# Editing a nanobody against eukaryotic translation elongation factor 1 epsilon-1

Target, eukaryotic translation elongation factor 1 epsilon-1: MAAAAELKLLEKSLGLSKGNKYSAQGERQIPVLQINNGPSLTGLTTIATHLVKQANKEHLLGSTAEEKAMVQQWLEYRVTQVDRHSTKEDAHTLLKDLNSYLEDKVYLTGYNLTLADILLYYGLHRFIVDLTVQEKEKYLNVSRWFCHIQHYPGIRQHLSTVVFVKNRLYATSH

Starting nanobody, numbered sequentially along the chain: QVQLVESGGGLVQVGGSLRLSCVVSGSISDYYIMGWYRQAPGKRREMVADILRDDITFYAGSVKGRFTISRDNAKKTSYLQMNNVKPEDTGVYYCRLFPEGGYWGQGTQVTVSS

The predicted pose of the binder on its target:
Amino acid sequence: MAAAAELKLLEKSLGLSKGNKYSAQGERQIPVLQINNGPSLTGLTTIATHLVKQANKEHLLGSTAEEKAMVQQWLEYRVTQVDRHSTKEDAHTLLKDLNSYLEDKVYLTGYNLTLADILLYYGLHRFIVDLTVQEKEKYLNVSRWFCHIQHYPGIRQHLSTVVFVKNRLYATSH
Amino acid sequence: QVQLVESGGGLVQVGGSLRLSCVVSGSISDYYIMGWYRQAPGKRREMVADILRDDITFYAGSVKGRFTISRDNAKKTSYLQMNNVKPEDTGVYYCRLFPEGGYWGQGTQVTVSS
């Protein structure tokens, strides 16, 4: 998904009523937002953080110092690890590591949804949508996390729904 | 406006079984996830199990194969069947409603005795 399209998704997720115009910079198409009578903001995570503040949803950046640091760490991970890799083989390495991390967590920082969850959801959607049933079971913790995020109101929007197989324990209650 | 009431906790012997219930009152959306969490003394609250609208379930590795989450949508109730309990299952069990955000019940105590 192009960075400008993702930022427009984020605007809608945050409830911002007026859309921004984004330009792209360089060969990597890094998003740029020109603030009226103000600075130019460059980069997905910089602009996303600005949008969160503009929407008065600063709790999405973390509430405690520890949570804020974890959010920043995951935003950096999105840009340096997720966005850098484009092959399916690279995706499985990312998913394996993420799956281990999420073993005891609902969201990336623990109990609360943050901007990190939203941006990783958008960044990983292209990989998760193509997983087989067996791969979704292999990365069970990622699947659980992704399922939580896609059912959170206002986040998925027009993105395709990733289907997860029902638990076998309920297969007898047709 | 939304309230969560857990029940069914108590004392259970190692290897025994216990069934927890969580009743949701108030107005909830059609797209909700019910989860069970637990907190042992001196530890962080940890995820135990989730059940989504489509009855897709997820379990923490420590309880997989021993616990079963289920739901009765007509009664707005979630159940956690705990089988073959271990001493490490001791703690306060909370249900949580998603995506309604932030609501926890008061919890129900489970104590596993040897």

All structures and outcomes here came from computation, so they are predictions rather than measurements.

## 1. Phe58→His

Phe58→His, in the nanobody's CDR2, was predicted to bind far worse than the starting design. The phenylalanine had rested against Leu140, Ser143, Arg144 and Cys147 on a target helix, whereas the variant could not be placed reliably. Histidine is smaller and more polar, and probably covered this largely nonpolar surface less well.

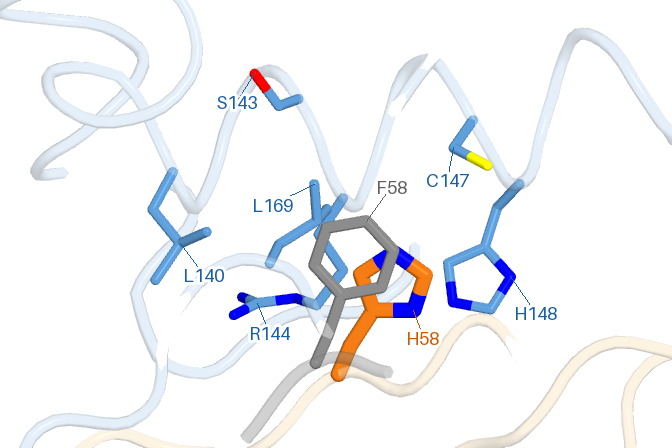
Phe58→His near target Leu140, Ser143, Arg144 and Cys147, with the old side chain gray, the new one orange and target residues blue. These views use one predicted model apiece and draw its polar contacts as dashes; the text counts only contacts that most of the models share.

## 2. Arg96→Glu

Arg96→Glu, in CDR3, underperformed the starting design in silico. Arginine had hydrogen-bonded to the backbone of Tyr111 in a target loop. Glutamate is shorter and cannot normally donate such a bond, which may explain why no dependable binding mode emerged.

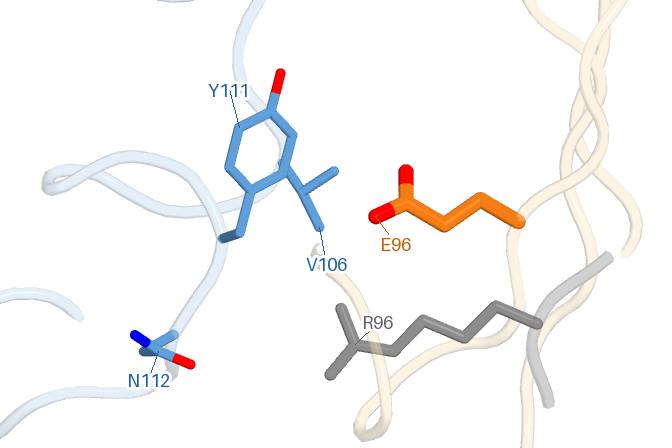
Arg96→Glu beside target Val106, Tyr111 and Asn112.

## 3. Asp50→Tyr

The CDR2 edit Asp50→Tyr was predicted to be deleterious. Aspartate had formed a hydrogen bond with the target's His148, and with tyrosine the docking became uncertain. A bulky ring was probably a poor substitute for a short polar group so close to the helix.

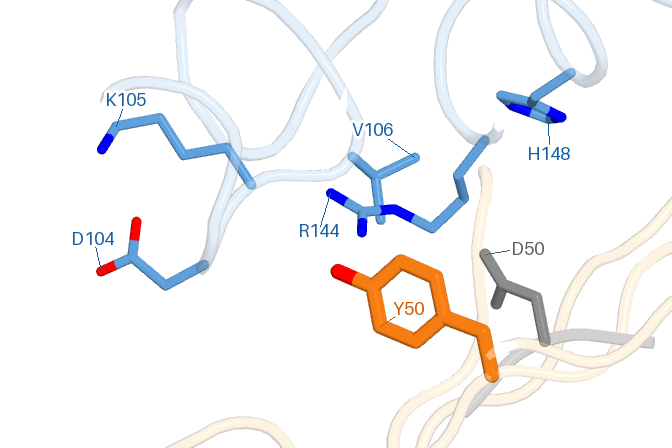
Asp50→Tyr with target Val106, Arg144 and His148.

## 4. Asp55→Ser + Phe58→Tyr + Tyr59→Asp

Asp55→Ser + Phe58→Tyr + Tyr59→Asp, all in CDR2, was predicted to bind worse. Asp55 had made no lasting contact, and Tyr59 had only grazed the target's Leu169. Adding a hydroxyl to the closely fitted Phe58 was therefore a plausible cause, but the variant's placement was unreliable and the edits could not be separated.

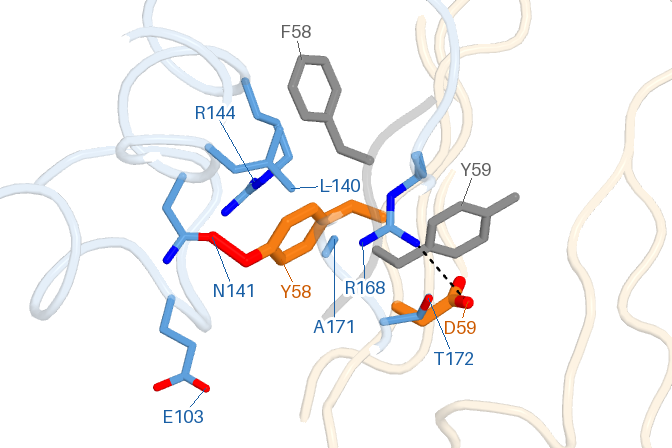
Phe58→Tyr and Tyr59→Asp near target Leu140, Arg144 and Arg168.

## 5. Leu52→Pro + Arg96→Asp + Phe98→Tyr

The variant Leu52→Pro + Arg96→Asp + Phe98→Tyr underperformed in silico. Leu52 in CDR2 had touched the target's Cys147, while Phe98 in CDR3 had nestled against its Val106, Tyr107 and His148. No trustworthy complex was obtained. An acid at position 96 echoed variant 2, though proline might also have distorted CDR2.

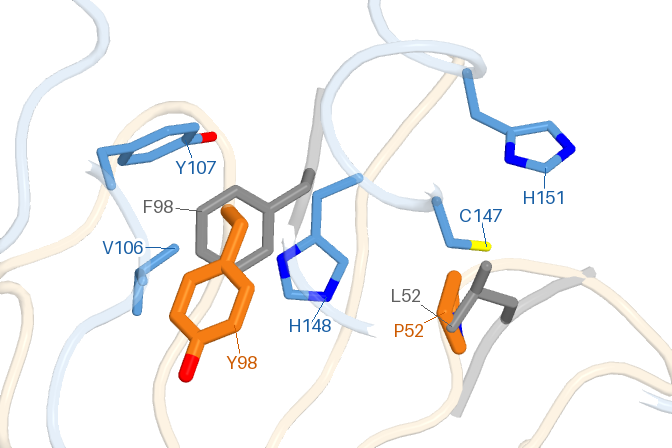
Phe98→Tyr and Leu52→Pro near target Val106, Tyr107, Cys147 and His148.

## 6. Phe58→Met

With Phe58→Met, the nanobody was predicted to bind worse, and its position on the target was unclear. Methionine is hydrophobic but flexible and lacks a flat face. The target patch from Leu140 to Cys147 therefore seemed to need the ring's shape as well as its greasiness.

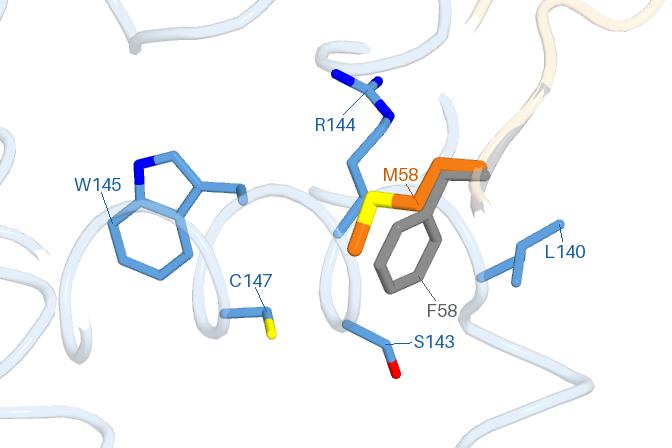
Phe58→Met laid onto the earlier pose, beside target Leu140, Ser143, Arg144 and Cys147.

## 7. Leu52→Phe + Ile56→Lys + Phe58→Met

Leu52→Phe + Ile56→Lys + Phe58→Met was predicted to be strongly deleterious. Besides enlarging residue 52, it put a charge where Ile56 in CDR2 had leaned on the target's Phe164, and it included Met58, already unfavorable alone. Without a credible pose, the contributions at positions 52 and 56 could not be judged.

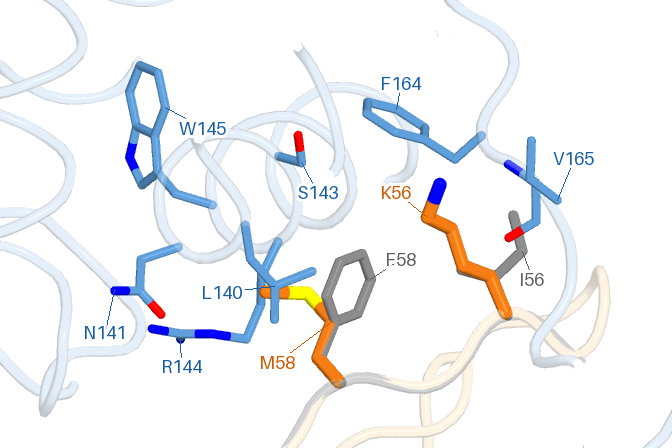
Phe58→Met and Ile56→Lys laid onto the earlier pose, near target Leu140, Arg144 and Phe164.

## 8. Asp54→Trp + Ile56→Phe + Phe58→Asp

Another CDR2 combination, Asp54→Trp + Ile56→Phe + Phe58→Asp, underperformed by a wide margin in silico and had no well-defined docking. Asp54 had only brushed the target's Lys166, and Ile56 had met its Phe164. Trading the Phe58 ring for a small acid was likely costly, although either new aromatic could have contributed.

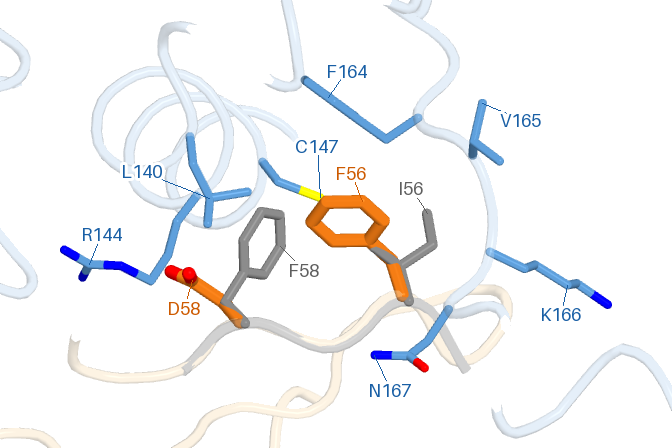
Phe58→Asp and Ile56→Phe laid onto the earlier pose, near target Leu140, Arg144, Cys147 and Phe164.

## 9. Ile51→Val + Leu52→Trp + Ile56→Tyr

Ile51→Val + Leu52→Trp + Ile56→Tyr was predicted to bind worse. Ile51 had no steady partner on the target, while the other two CDR2 edits brought large rings to the sites facing its Cys147 and Phe164. Crowding was possible, but the model was too uncertain to show it. The starting design remained the running best.

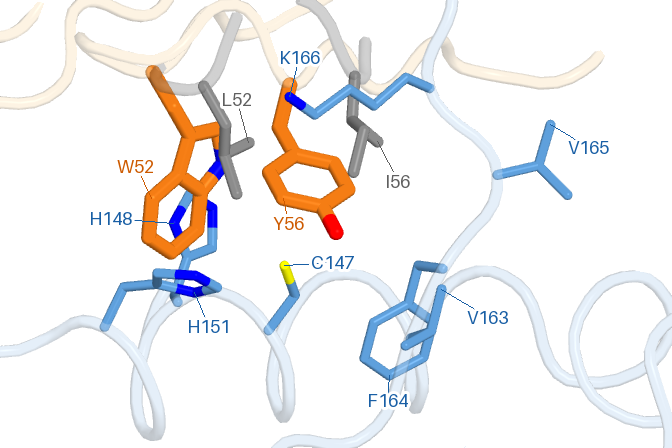
Ile56→Tyr and Leu52→Trp near target Cys147, His151 and Phe164.

## 10. Leu52→Phe

Leu52→Phe alone was predicted to bind far better and became the running best. Leucine had reached only the target's Cys147, whereas phenylalanine also lay against His148 and His151. Its broader, flat surface apparently bridged neighboring turns of the helix. The same edit had been part of variant 7, where its companions evidently masked the benefit.

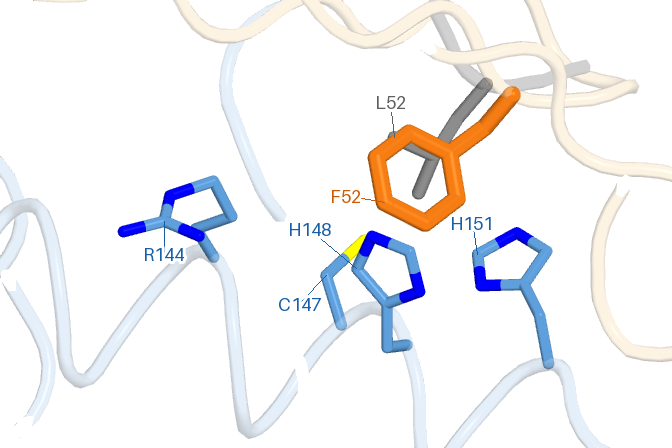
Leu52→Phe beside target Cys147, His148 and His151.

## 11. Phe98→His

Added to the Phe52 design, Phe98→His was predicted to be neutral and was not kept. Histidine stayed against the target's Tyr107 and His148 and gained a hydrogen bond to Tyr107, but lost the contact with Val106. The polar gain may have roughly offset the lost packing.

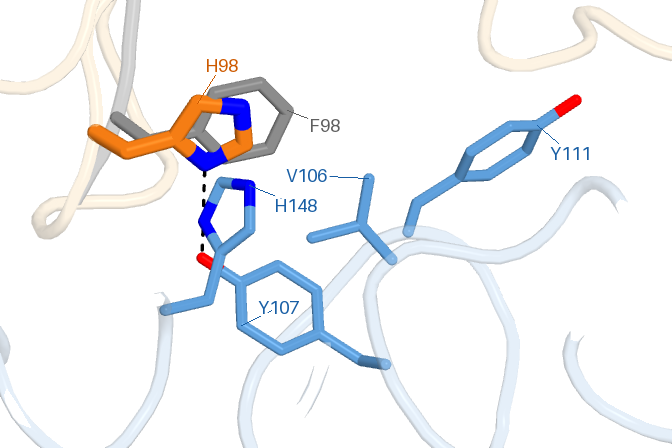
Phe98→His among target Val106, Tyr107 and His148.

## 12. Pro99→Gln

The CDR3 edit Pro99→Gln was predicted to bind far worse than the running best. Proline had sat against the target's Tyr152 and Pro153, but glutamine found no stable partner. The nanobody shifted, bringing Ile56 onto target Lys166 while framework Tyr37 and Trp104 left target Tyr111. Proline probably supplied both a compact nonpolar surface and a backbone constraint that held CDR3 in place.

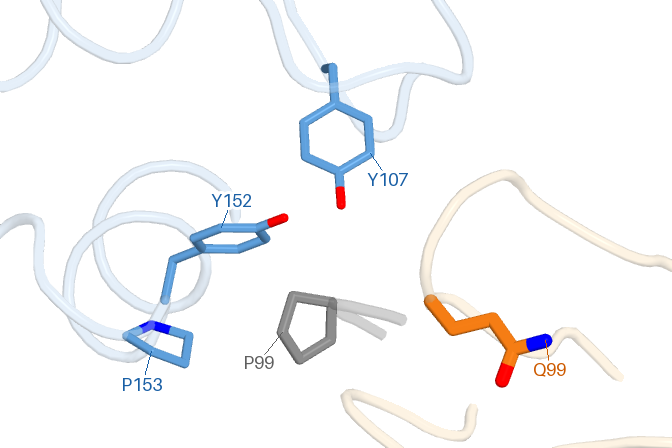
Pro99→Gln near target Tyr107, Tyr152 and Pro153.

## 13. Tyr32→Asn + Arg53→Glu + Phe98→His

Tyr32→Asn + Arg53→Glu + Phe98→His outperformed the Phe52 design in silico, and all three edits were carried forward. His98 again hydrogen-bonded to the target's Tyr107. Positions 32 in CDR1 and 53 in CDR2 made no steady target contact before or after.

The pose moved, however. The nanobody's Tyr31 met target His151, and its Met47 settled against target Asp104 with a backbone-to-backbone hydrogen bond, while its Ile56 lost contact with target Cys147. Since His98 alone had been neutral, the other edits may have helped indirectly, but no single one could be credited.

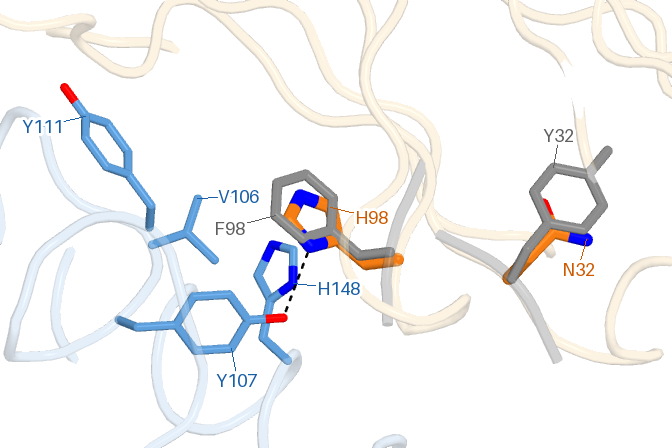
Phe98→His and Tyr32→Asn, with target Val106, Tyr107 and His148.

## 14. Gly101→Asp

Gly101→Asp, in CDR3, was predicted to be beneficial and joined the running best. Glycine had made no consistent contact, whereas aspartate hydrogen-bonded to the target's Tyr152. The nanobody's Ile56 also came against target Lys166. A short acceptor seemed well suited to reaching the tyrosine beside the existing Pro99 contact.

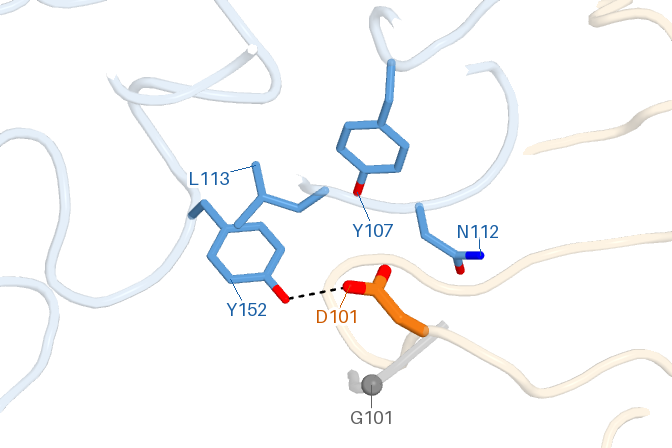
Gly101→Asp near target Tyr107, Leu113 and Tyr152.

## 15. Asp54→Tyr

In silico, Asp54→Tyr greatly underperformed the running best. Aspartate had merely skimmed the target's Lys166, and tyrosine engaged nothing steadily. Yet the pose changed, breaking the hydrogen bonds from nanobody Tyr31 to target His151 and from nanobody Arg45 to target Tyr111, and pulling Tyr37 off target Val106. The local contacts did not explain so large an effect, though the acid may have supported the shape of CDR2.

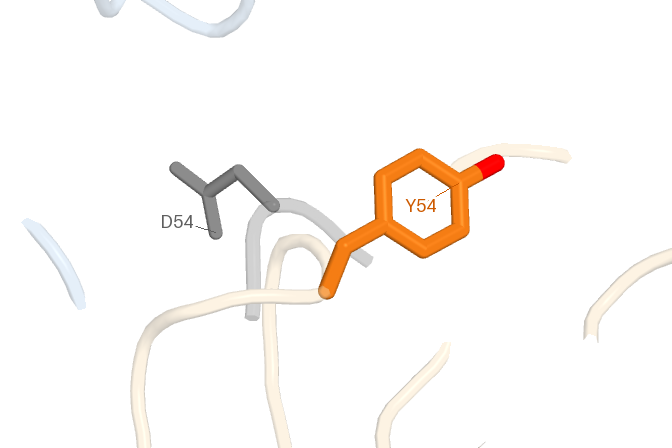
Asp54→Tyr with the old binder laid onto the new pose and no target residue close enough to draw.

## 16. Tyr31→Trp + Asp50→Thr + Arg96→His

Tyr31→Trp + Asp50→Thr + Arg96→His was predicted to be strongly deleterious. The original residues had hydrogen-bonded to the target's His151, His148 and Tyr111 backbone, respectively, and all these bonds disappeared. Trp31 had no regular partner, while Thr50 and His96 only grazed target Arg144 and Tyr107.

In the shifted pose, nanobody Tyr37 left target Tyr111 and Met47 lost its backbone bond to target Asp104. New packing by Ile33 on target His151 and Ile56 on target Cys147 apparently could not compensate. Each edit's share remained unknown.

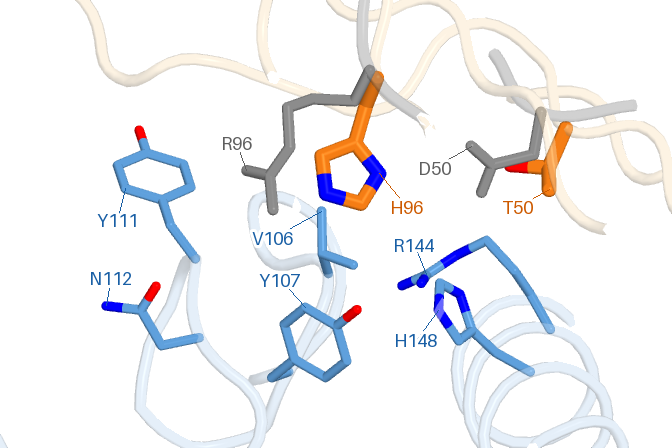
Arg96→His and Asp50→Thr near target Tyr107, Tyr111, Arg144 and His148.

## 17. Phe52→Leu

The reversion Phe52→Leu was predicted to bind far worse. Without the ring spanning the target's Cys147, His148 and His151, the nanobody could no longer be docked with confidence. This mirrored variant 10 and suggested that the later gains had not made Phe52 dispensable.

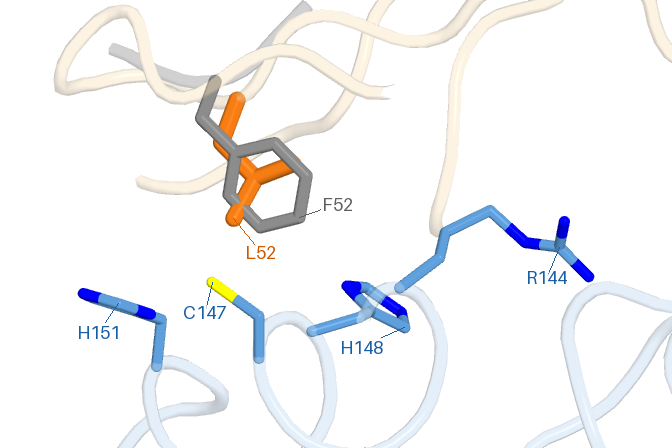
Phe52→Leu beside target Cys147, His148 and His151.

## What the predictions favor for this target

The overall best was variant 14, carrying Tyr32→Asn + Leu52→Phe + Arg53→Glu + Phe98→His + Gly101→Asp. It had a confidently modelled interface and was predicted to bind far better than the starting design.

Its sequence: QVQLVESGGGLVQVGGSLRLSCVVSGSISDYNIMGWYRQAPGKRREMVADIFEDDITFYAGSVKGRFTISRDNAKKTSYLQMNNVKPEDTGVYYCRLHPEDGYWGQGTQVTVSS

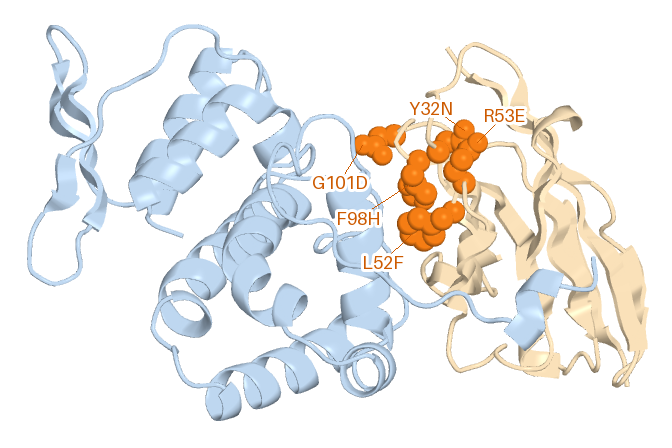
The final complex, with the target pale blue, the nanobody pale orange and side chains that differ from the start as orange spheres.

Along the target helix from Leu140 to His151, the predictions favor phenylalanine at nanobody positions 52 and 58, with Asp50 hydrogen-bonding to target His148. Tyr31 added a bond to target His151, though it was never tested alone.

At the target's loops, they favor Arg96 as a donor to the Tyr111 backbone, Pro99 against Tyr152 and Pro153, and Asp101 as an acceptor for Tyr152. Position 98 accommodated either phenylalanine or histidine. The framework also took part, with Tyr37, Arg45 and Trp104 around target Tyr111 and Met47 along target Asp104 to Val106.

The predictions argue against replacing Phe58, shrinking Phe52 to leucine, reversing the charge at 96 or swapping Pro99 for a flexible polar residue. They also disfavor tyrosine in place of Asp50 or Asp54, even though Asp54 hardly reached the target.